Mutational analysis of a minibinder against a DUF3299 domain-containing protein

The target, a DUF3299 domain-containing protein: MKIKSTLFLLLVVFISNTAFSQLKLTWKDVIDVYAKEVRFSEKNPAKAIKGQGKSLKDIEGKKITITGYFLDLDPDGEWFMVSKNPFATCFFCGGAGPETVIELLGFKNSKKKFKTDDIVQVTGVLNMITENENDISFVLEKCTVKHISK

The starting 73-residue minibinder: MSEEERRERLRRLGEKRIREAEELAERLGKPELRELVEEMKRKFDRYVEEGEPVQAALLLLEYYKRKVEEAAQ

Predicted complex (target, then binder):
């Protein structure tokens, strides 16, 4: 009896340790991580970048959730992003950069369920990619997407 | 997808979008539309040449696609 109970408790503990660390991110979190990562680049000198809050090690490779505006950027080629800002506004007036969007890798927008500027919650595994020696972008892999608002 | 594949895919998309905009401008014969398409090509080519992030270049292409469509109406 006690041996079977001990084995059962060990199994329960093991299963509990495999359950999730889903991290809710804000766009401030994304921007803070971006600023820390590019502070060593020629484009963004360290003096101009003040990193606070989360770092790359806090979010890279983790399952995260973030809310933003869905972007359909190549309907023939399955190229999608989630954005801090709606595309319908003056996108370039506010200094839109790589820290304000996250690409959705492998996401299939079946029957075009999601349209540009739909408000969505995206869950996926966050990774960083190097764009060039001085800049980076964020991606989400294994994404699921759900509407918050149309 | 490798960074090379992402940049090649971006280049192909940009060429397609610019070609479509050029064809539209030729069909309609509007000078302001031709100038807009020339601006689109100039800025996209600069983004590619300077190695701007792929995500920024994608947003640039979509921005100009919308501006061209609006000007064509």
């Amino acid at each position: 009896m006690k041996i079977k109970s001990t084995l059962f408790l060990l199994l329960v503990v093991f299963i509990s340790n495999t359950a999730f660390s889903q991290l809710k991110l804000t766009w401030k979190d994304v921007i803070d991580v971006y600023a820390k990562e590019v502070r060593f680049s020629e484009k963004n000198p360290a003096k101009a970048i003040k990193g606070q809050g989360k770092s790359l090690k806090d979010i890279e490779g983790k399952k995260i959730t973030i809310t933003g505006y869905f972007l359909d950027l190549d309907p023939d080629g399955e190229w999608f992003m989630v954005s801090k800002n709606p595309f319908a506004t003056c996108f370039f007036c506010g200094g839109a950069g790589p820290e304000t969007v996250i690409e959705l890798l492998g996401f299939k927008n079946s029957k075009k369920k999601f349209k540009t500027d739909d408000i969505v919650q995206v869950t996926g595994v966050l990774n960083m990619i190097t764009e060039n020696e001085n800049d980076i972008s964020f991606v989400l892999e294994k994404c699921t997407v759900k509407h918050i608002s149309k | 997808m490798s960074e090379e594949e992402r940049r090649e895919r971006l280049r192909r998309l940009g060429e397609k979008r610019i070609r479509e905009a050029e064809e539209l401008a030729e069909r309609l014969g509007k000078p302001e539309l031709r100038e807009l398409v020339e601006e689109m090509k100039r800025k996209f080519d600069r983004y590619v040449e300077e190695g701007e992030p792929v995500q920024a270049a994608l947003l640039l292409l979509e921005y100009y696609k919308r501006k061209v469509e609006e000007a064509a109406q």

The target site combined a hydrophobic patch (Leu73, Trp79, Met81, Phe87, Phe91, Phe92 and Val101) with acidic residues, including Asp76, Glu103 and Glu131. The binder met it with helix 1, helix 3 and the loop leading into helix 3. All structures and binding outcomes described here were computed, not measured. Each round tested a mutation in the baseline, meaning the best design so far.

In round 1, A57I was predicted to be deleterious. Neither side chain made steady contact with the target from this helix 3 position. Binder Leu10 gained contact with target Trp79, but binder Pro53 and Gln55 lost their packing against target Asp135 and Ser137, respectively. The branched isoleucine may have shifted its neighbors.

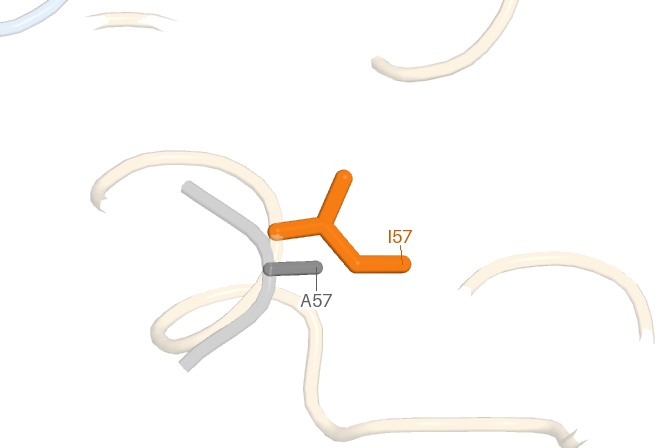
A57I, with no target residue near enough to draw; close-ups show the old side chain in gray, the new one in orange and target residues in blue. Here and below, any dashes link polar atoms that lie close in one sampled model; the discussion ignores those that don't recur across predictions.

In round 2, Q55R caused a large predicted loss. Binder Gln55, early in helix 3, had rested against target Met81, Val101 and Ser137, hydrogen bonding to Ser137 and the Phe138 backbone. With arginine, the binder could not be placed reliably, perhaps because this partly hydrophobic niche could not accommodate a long, charged side chain.

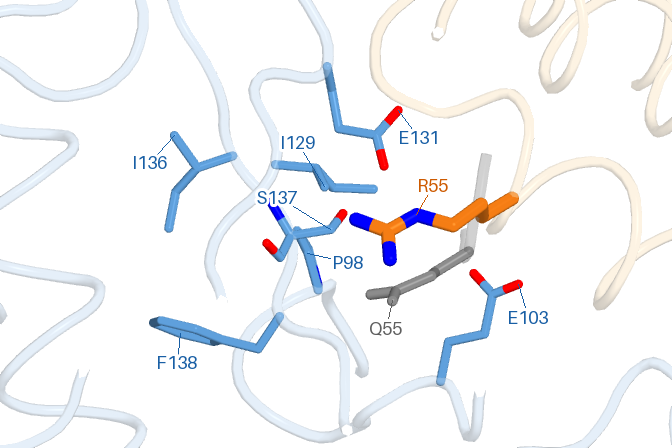
Q55R, overlaid on the earlier design's pose, with target Glu103, Ser137 and Phe138.

K16I, in round 3, sharply reduced predicted binding. Lys16 in binder helix 1 had formed a salt bridge with target Asp76, which isoleucine cannot do. No dependable model of the complex emerged, suggesting that this charge pair helped anchor the helix.

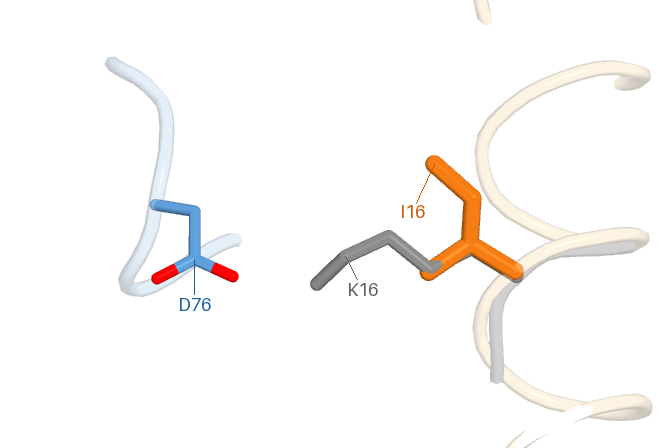
K16I with target Asp76.

Round 4 tested Q55M, which was predicted to destabilize the complex greatly. Methionine kept glutamine's packing partners and reached target Glu103, but formed neither hydrogen bond. The backbones of binder Gly51 and Val54 also lost their hydrogen bonds to target Asn132 and Glu131, so a long side chain without polar anchoring may have displaced the adjoining loop.

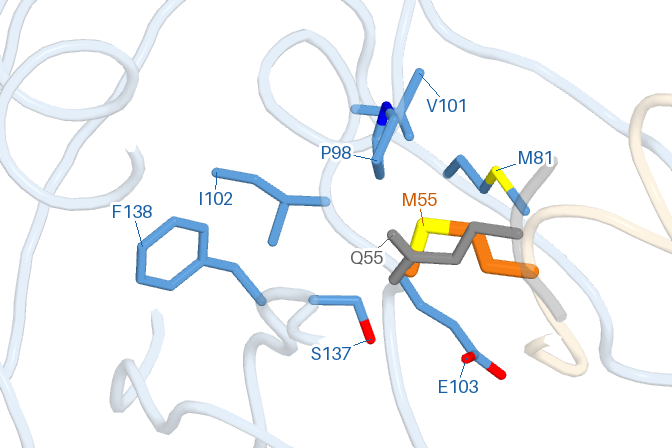
Q55M with target Met81, Val101, Glu103 and Ser137.

In round 5, Q55P was predicted to be beneficial and entered the baseline. Proline lay against target Met81 and Ser137, giving up glutamine's hydrogen bonds, and neither it nor binder Leu59 now reached target Val101. The contacts alone did not explain the gain. Proline is compact and often suits the first turn of a helix, so it may have held the backbone in a favorable shape.

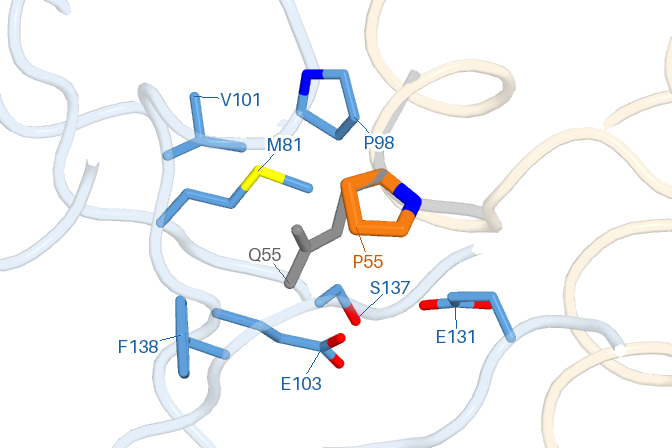
Q55P with target Met81, Val101, Ser137 and Phe138.

The L59F variant of round 6 was predicted to bind more weakly. Leu59 in binder helix 3 sat among target Leu73, Phe87, Phe91 and Phe92. Phenylalanine retained these partners and added target Leu71 and Val101, but its rigid ring may have crowded a space that leucine already filled.

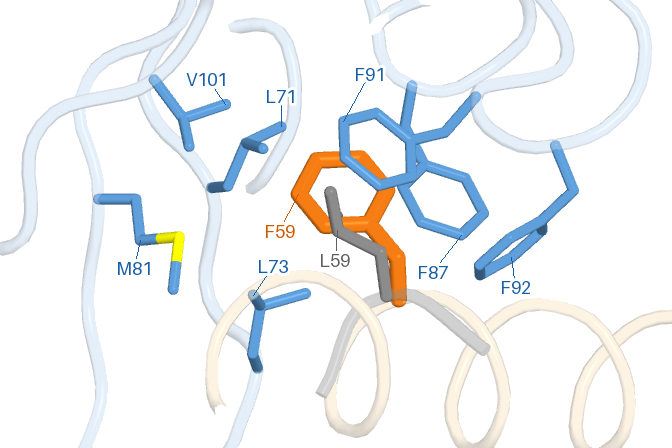
L59F with target Leu71, Leu73, Phe87, Phe91, Phe92 and Val101.

In round 7, E3L improved predicted binding and was carried forward with Q55P. Both side chains, near the start of helix 1, only grazed target Thr130 and Glu131. Leucine probably helped by removing a negative charge close to Glu131. Farther away, binder Leu58 and Leu59 regained contact with target Leu73 and Val101, respectively.

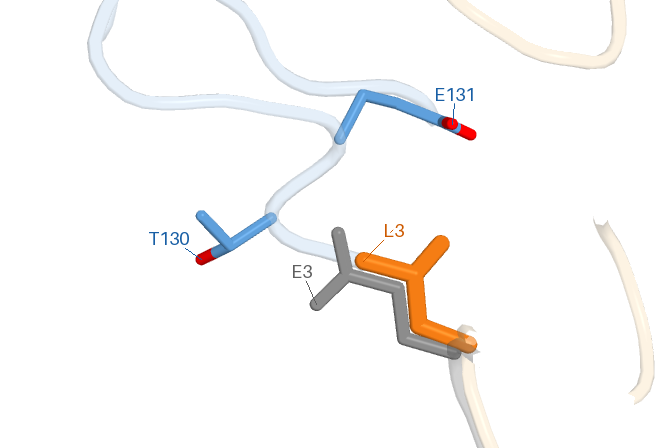
E3L with target Thr130 and Glu131.

Round 8 introduced R6V, predicted to be strongly deleterious. Arg6 in binder helix 1 had formed salt bridges with target Glu103 and Glu131 while leaning on Ile129. Valine has neither the charge nor the reach for this role, a likely reason why no convincing binding mode was found.

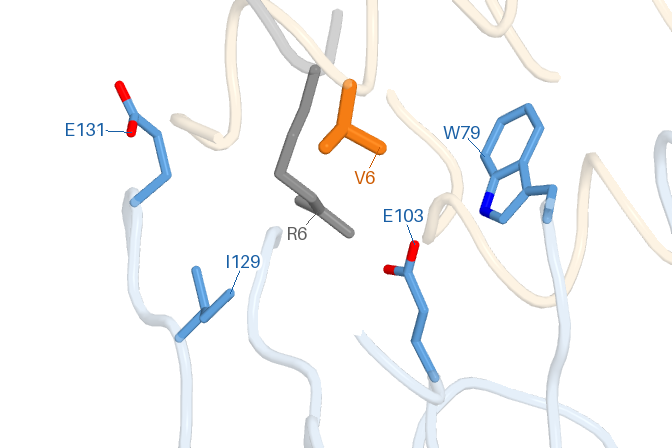
R6V with target Trp79, Glu103, Ile129 and Glu131.

In round 9, the reversion P55Q gave a predicted loss. Glutamine recovered contact with target Val101 and the hydrogen bond to the target Phe138 backbone, yet proline was again preferred. This supported the inference that backbone shape mattered more here than added contacts.

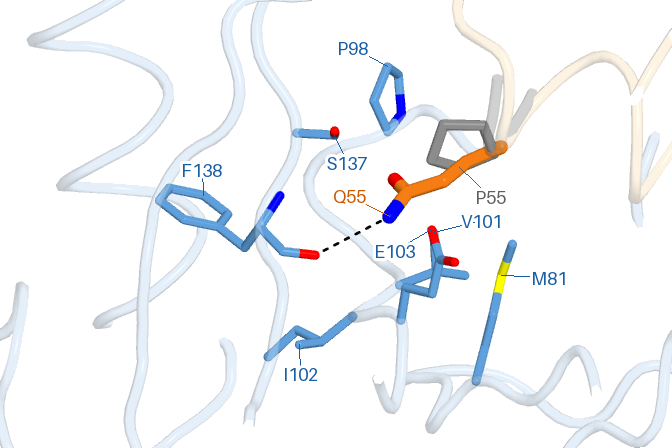
P55Q with target Met81, Val101, Ser137 and Phe138.

With R6Y in round 10, predicted binding was greatly reduced. Tyrosine packed against target Trp79, Glu103 and Ile129 and hydrogen bonded to Glu103, but arginine's salt bridges were gone. Binder Arg9 paired with Glu103 instead and released the target Gly77 backbone, while binder Gly51 and Leu59 lost contact with target Asn132 and Val101. Together with R6V, this suggested that position 6 needed a long, positively charged side chain.

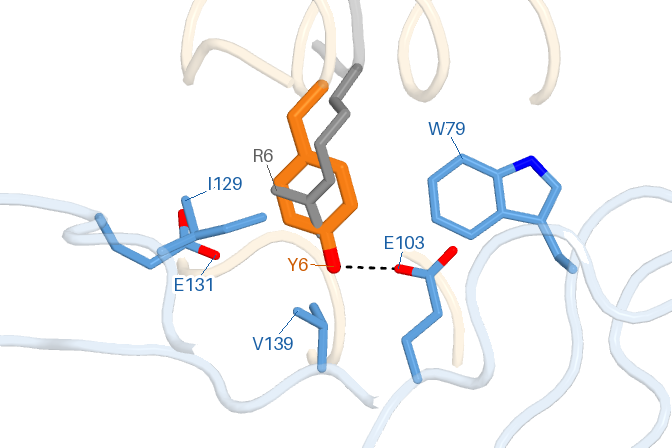
R6Y with target Trp79, Glu103, Ile129 and Glu131.

In round 11, A56M was predicted to stabilize the complex, making E3L+Q55P+A56M the baseline. Ala56 in binder helix 3 had only brushed target Phe92, whereas methionine extended to Gly97 and Pro98 in a target loop. Covering this surface with a flexible, nonpolar side chain apparently outweighed the loss of contact between binder Leu59 and target Val101.

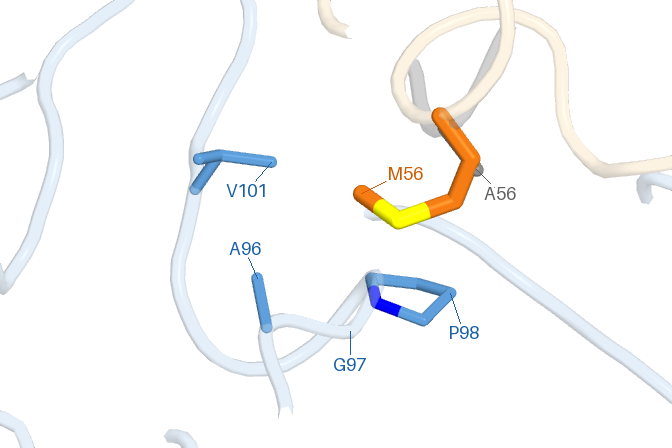
A56M with target Ala96, Gly97, Pro98 and Val101.

Y63K, in round 12, was predicted to be neutral, and the baseline kept tyrosine. Both residues lay against target Phe92 from helix 3, so the aliphatic part of lysine may have stood in for the aromatic ring.

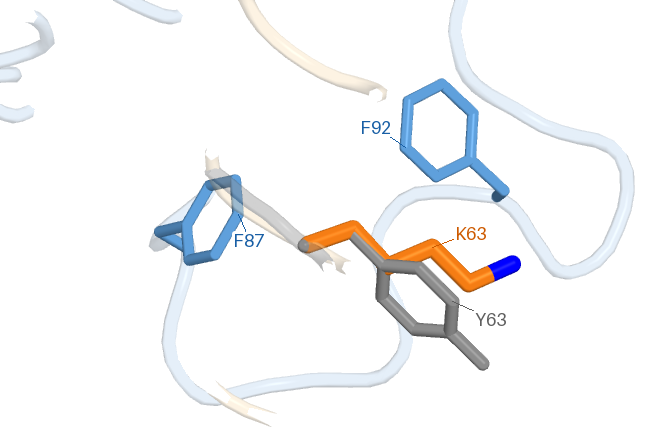
Y63K with target Phe87 and Phe92.

In round 13, P53N reduced predicted binding. Pro53 in the binder loop had nestled against target Pro98, Glu131 and Asp135. Asparagine kept the Pro98 contact and hydrogen bonded to target Asp135 and the backbones of Asn134 and Ile136. Binder Arg7 gained a salt bridge to Asp135, but both it and binder Val54 lost hydrogen bonds with target Glu131. The new polar contacts seemed a poor exchange for proline's rigidity and the original hold on Glu131.

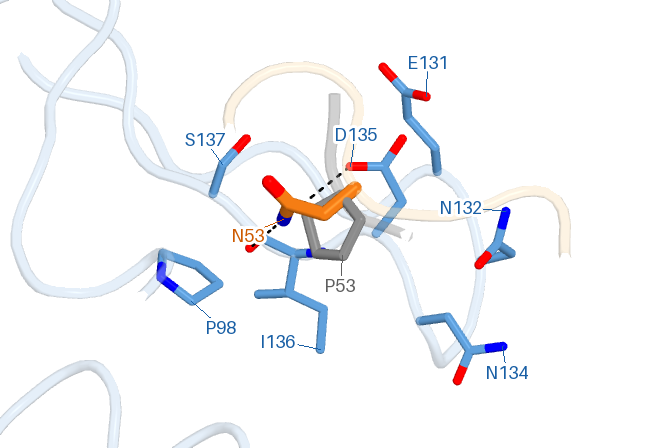
P53N with target Pro98, Glu131, Asn134, Asp135 and Ile136.

Round 14 tested L61Y and produced a large predicted loss. Neither residue engaged the target steadily from helix 3. Although binder Leu3 gained contact with target Glu131, binder Arg7 and Gly51 lost hydrogen bonds to target Glu131 and Asn132, and binder Leu13 left target Trp79. The larger ring may have disturbed the packing of the binder's own helices.

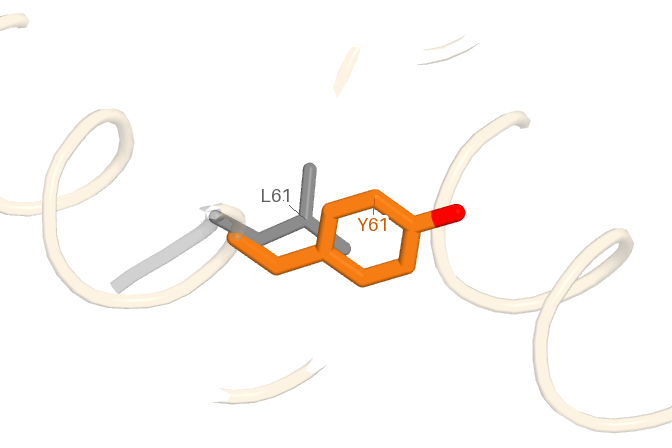
L61Y, with no target residue near enough to draw.

In round 15, R17K left predicted binding essentially unchanged and was not retained. Arg17 in binder helix 1 had donated a hydrogen bond to the target Leu73 backbone, while lysine scarcely reached target Asp74. That bond therefore appeared to contribute little.

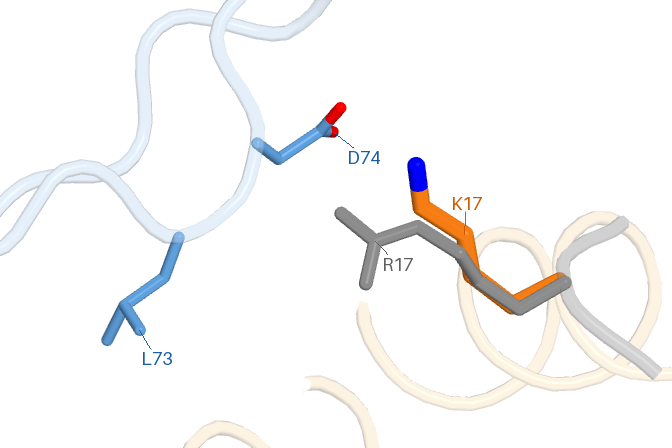
R17K with target Leu73 and Asp74.

In round 16, R9V was predicted to be deleterious. Arg9 in binder helix 1 had packed against target Trp79 and hydrogen bonded to the backbones of Gly77 and Glu78. Valine kept only the Trp79 contact. Binder Arg6, Leu13 and Leu58 also lost packing against target Ile129, Trp79 and Leu73, respectively, suggesting that the hydrogen bonds had helped seat the wider interface.

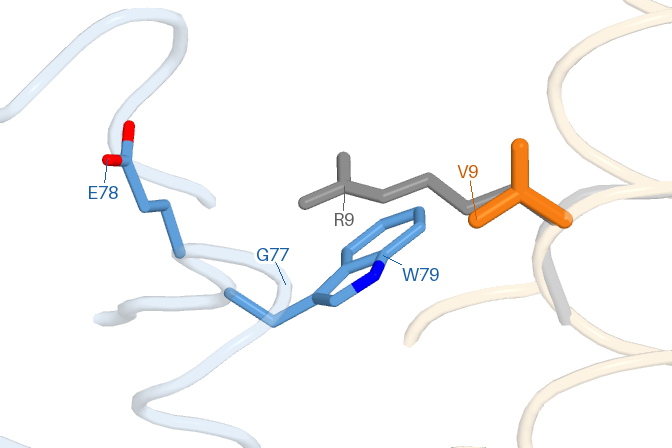
R9V with target Gly77, Glu78 and Trp79.

The best design was E3L+Q55P+A56M, which had a confidently modelled interface and was predicted to bind far more tightly than the starting design.

Its sequence: MSLEERRERLRRLGEKRIREAEELAERLGKPELRELVEEMKRKFDRYVEEGEPVPMALLLLEYYKRKVEEAAQ

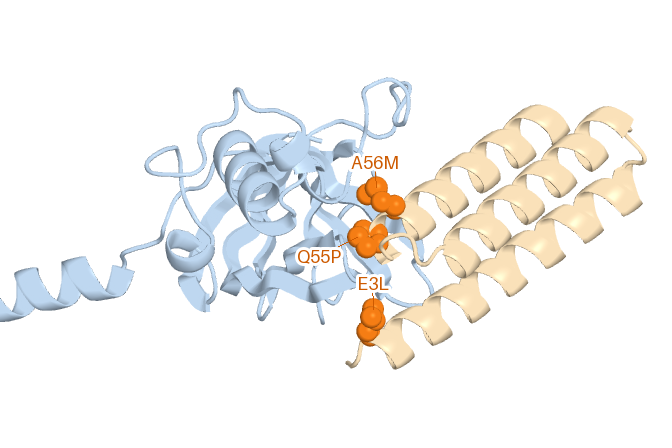
The final complex, with the target in pale blue, the binder in pale orange and the side chains changed by E3L+Q55P+A56M as orange spheres.

For this target, the predictions favored a binder whose helix 1 offered long, basic side chains: Arg6 for target Glu103 and Glu131, Lys16 for target Asp76, and Arg9 for the target backbone beside Trp79. Uncharged leucine was preferred to glutamate at binder position 3. Around the start of helix 3, they favored prolines at 53 and 55 and a methionine at 56 reaching target Gly97 and Pro98, followed by leucines at 58 and 59 on the hydrophobic patch, although position 58 was never varied. Binder positions 17 and 63 tolerated lysine.

The predictions argued against removing the positive charge at binder positions 6, 9 or 16, placing long side chains at 55, trading either proline for extra hydrogen bonds, or adding bulk at 57, 59 or 61, even where the side chain made no steady contact with the target.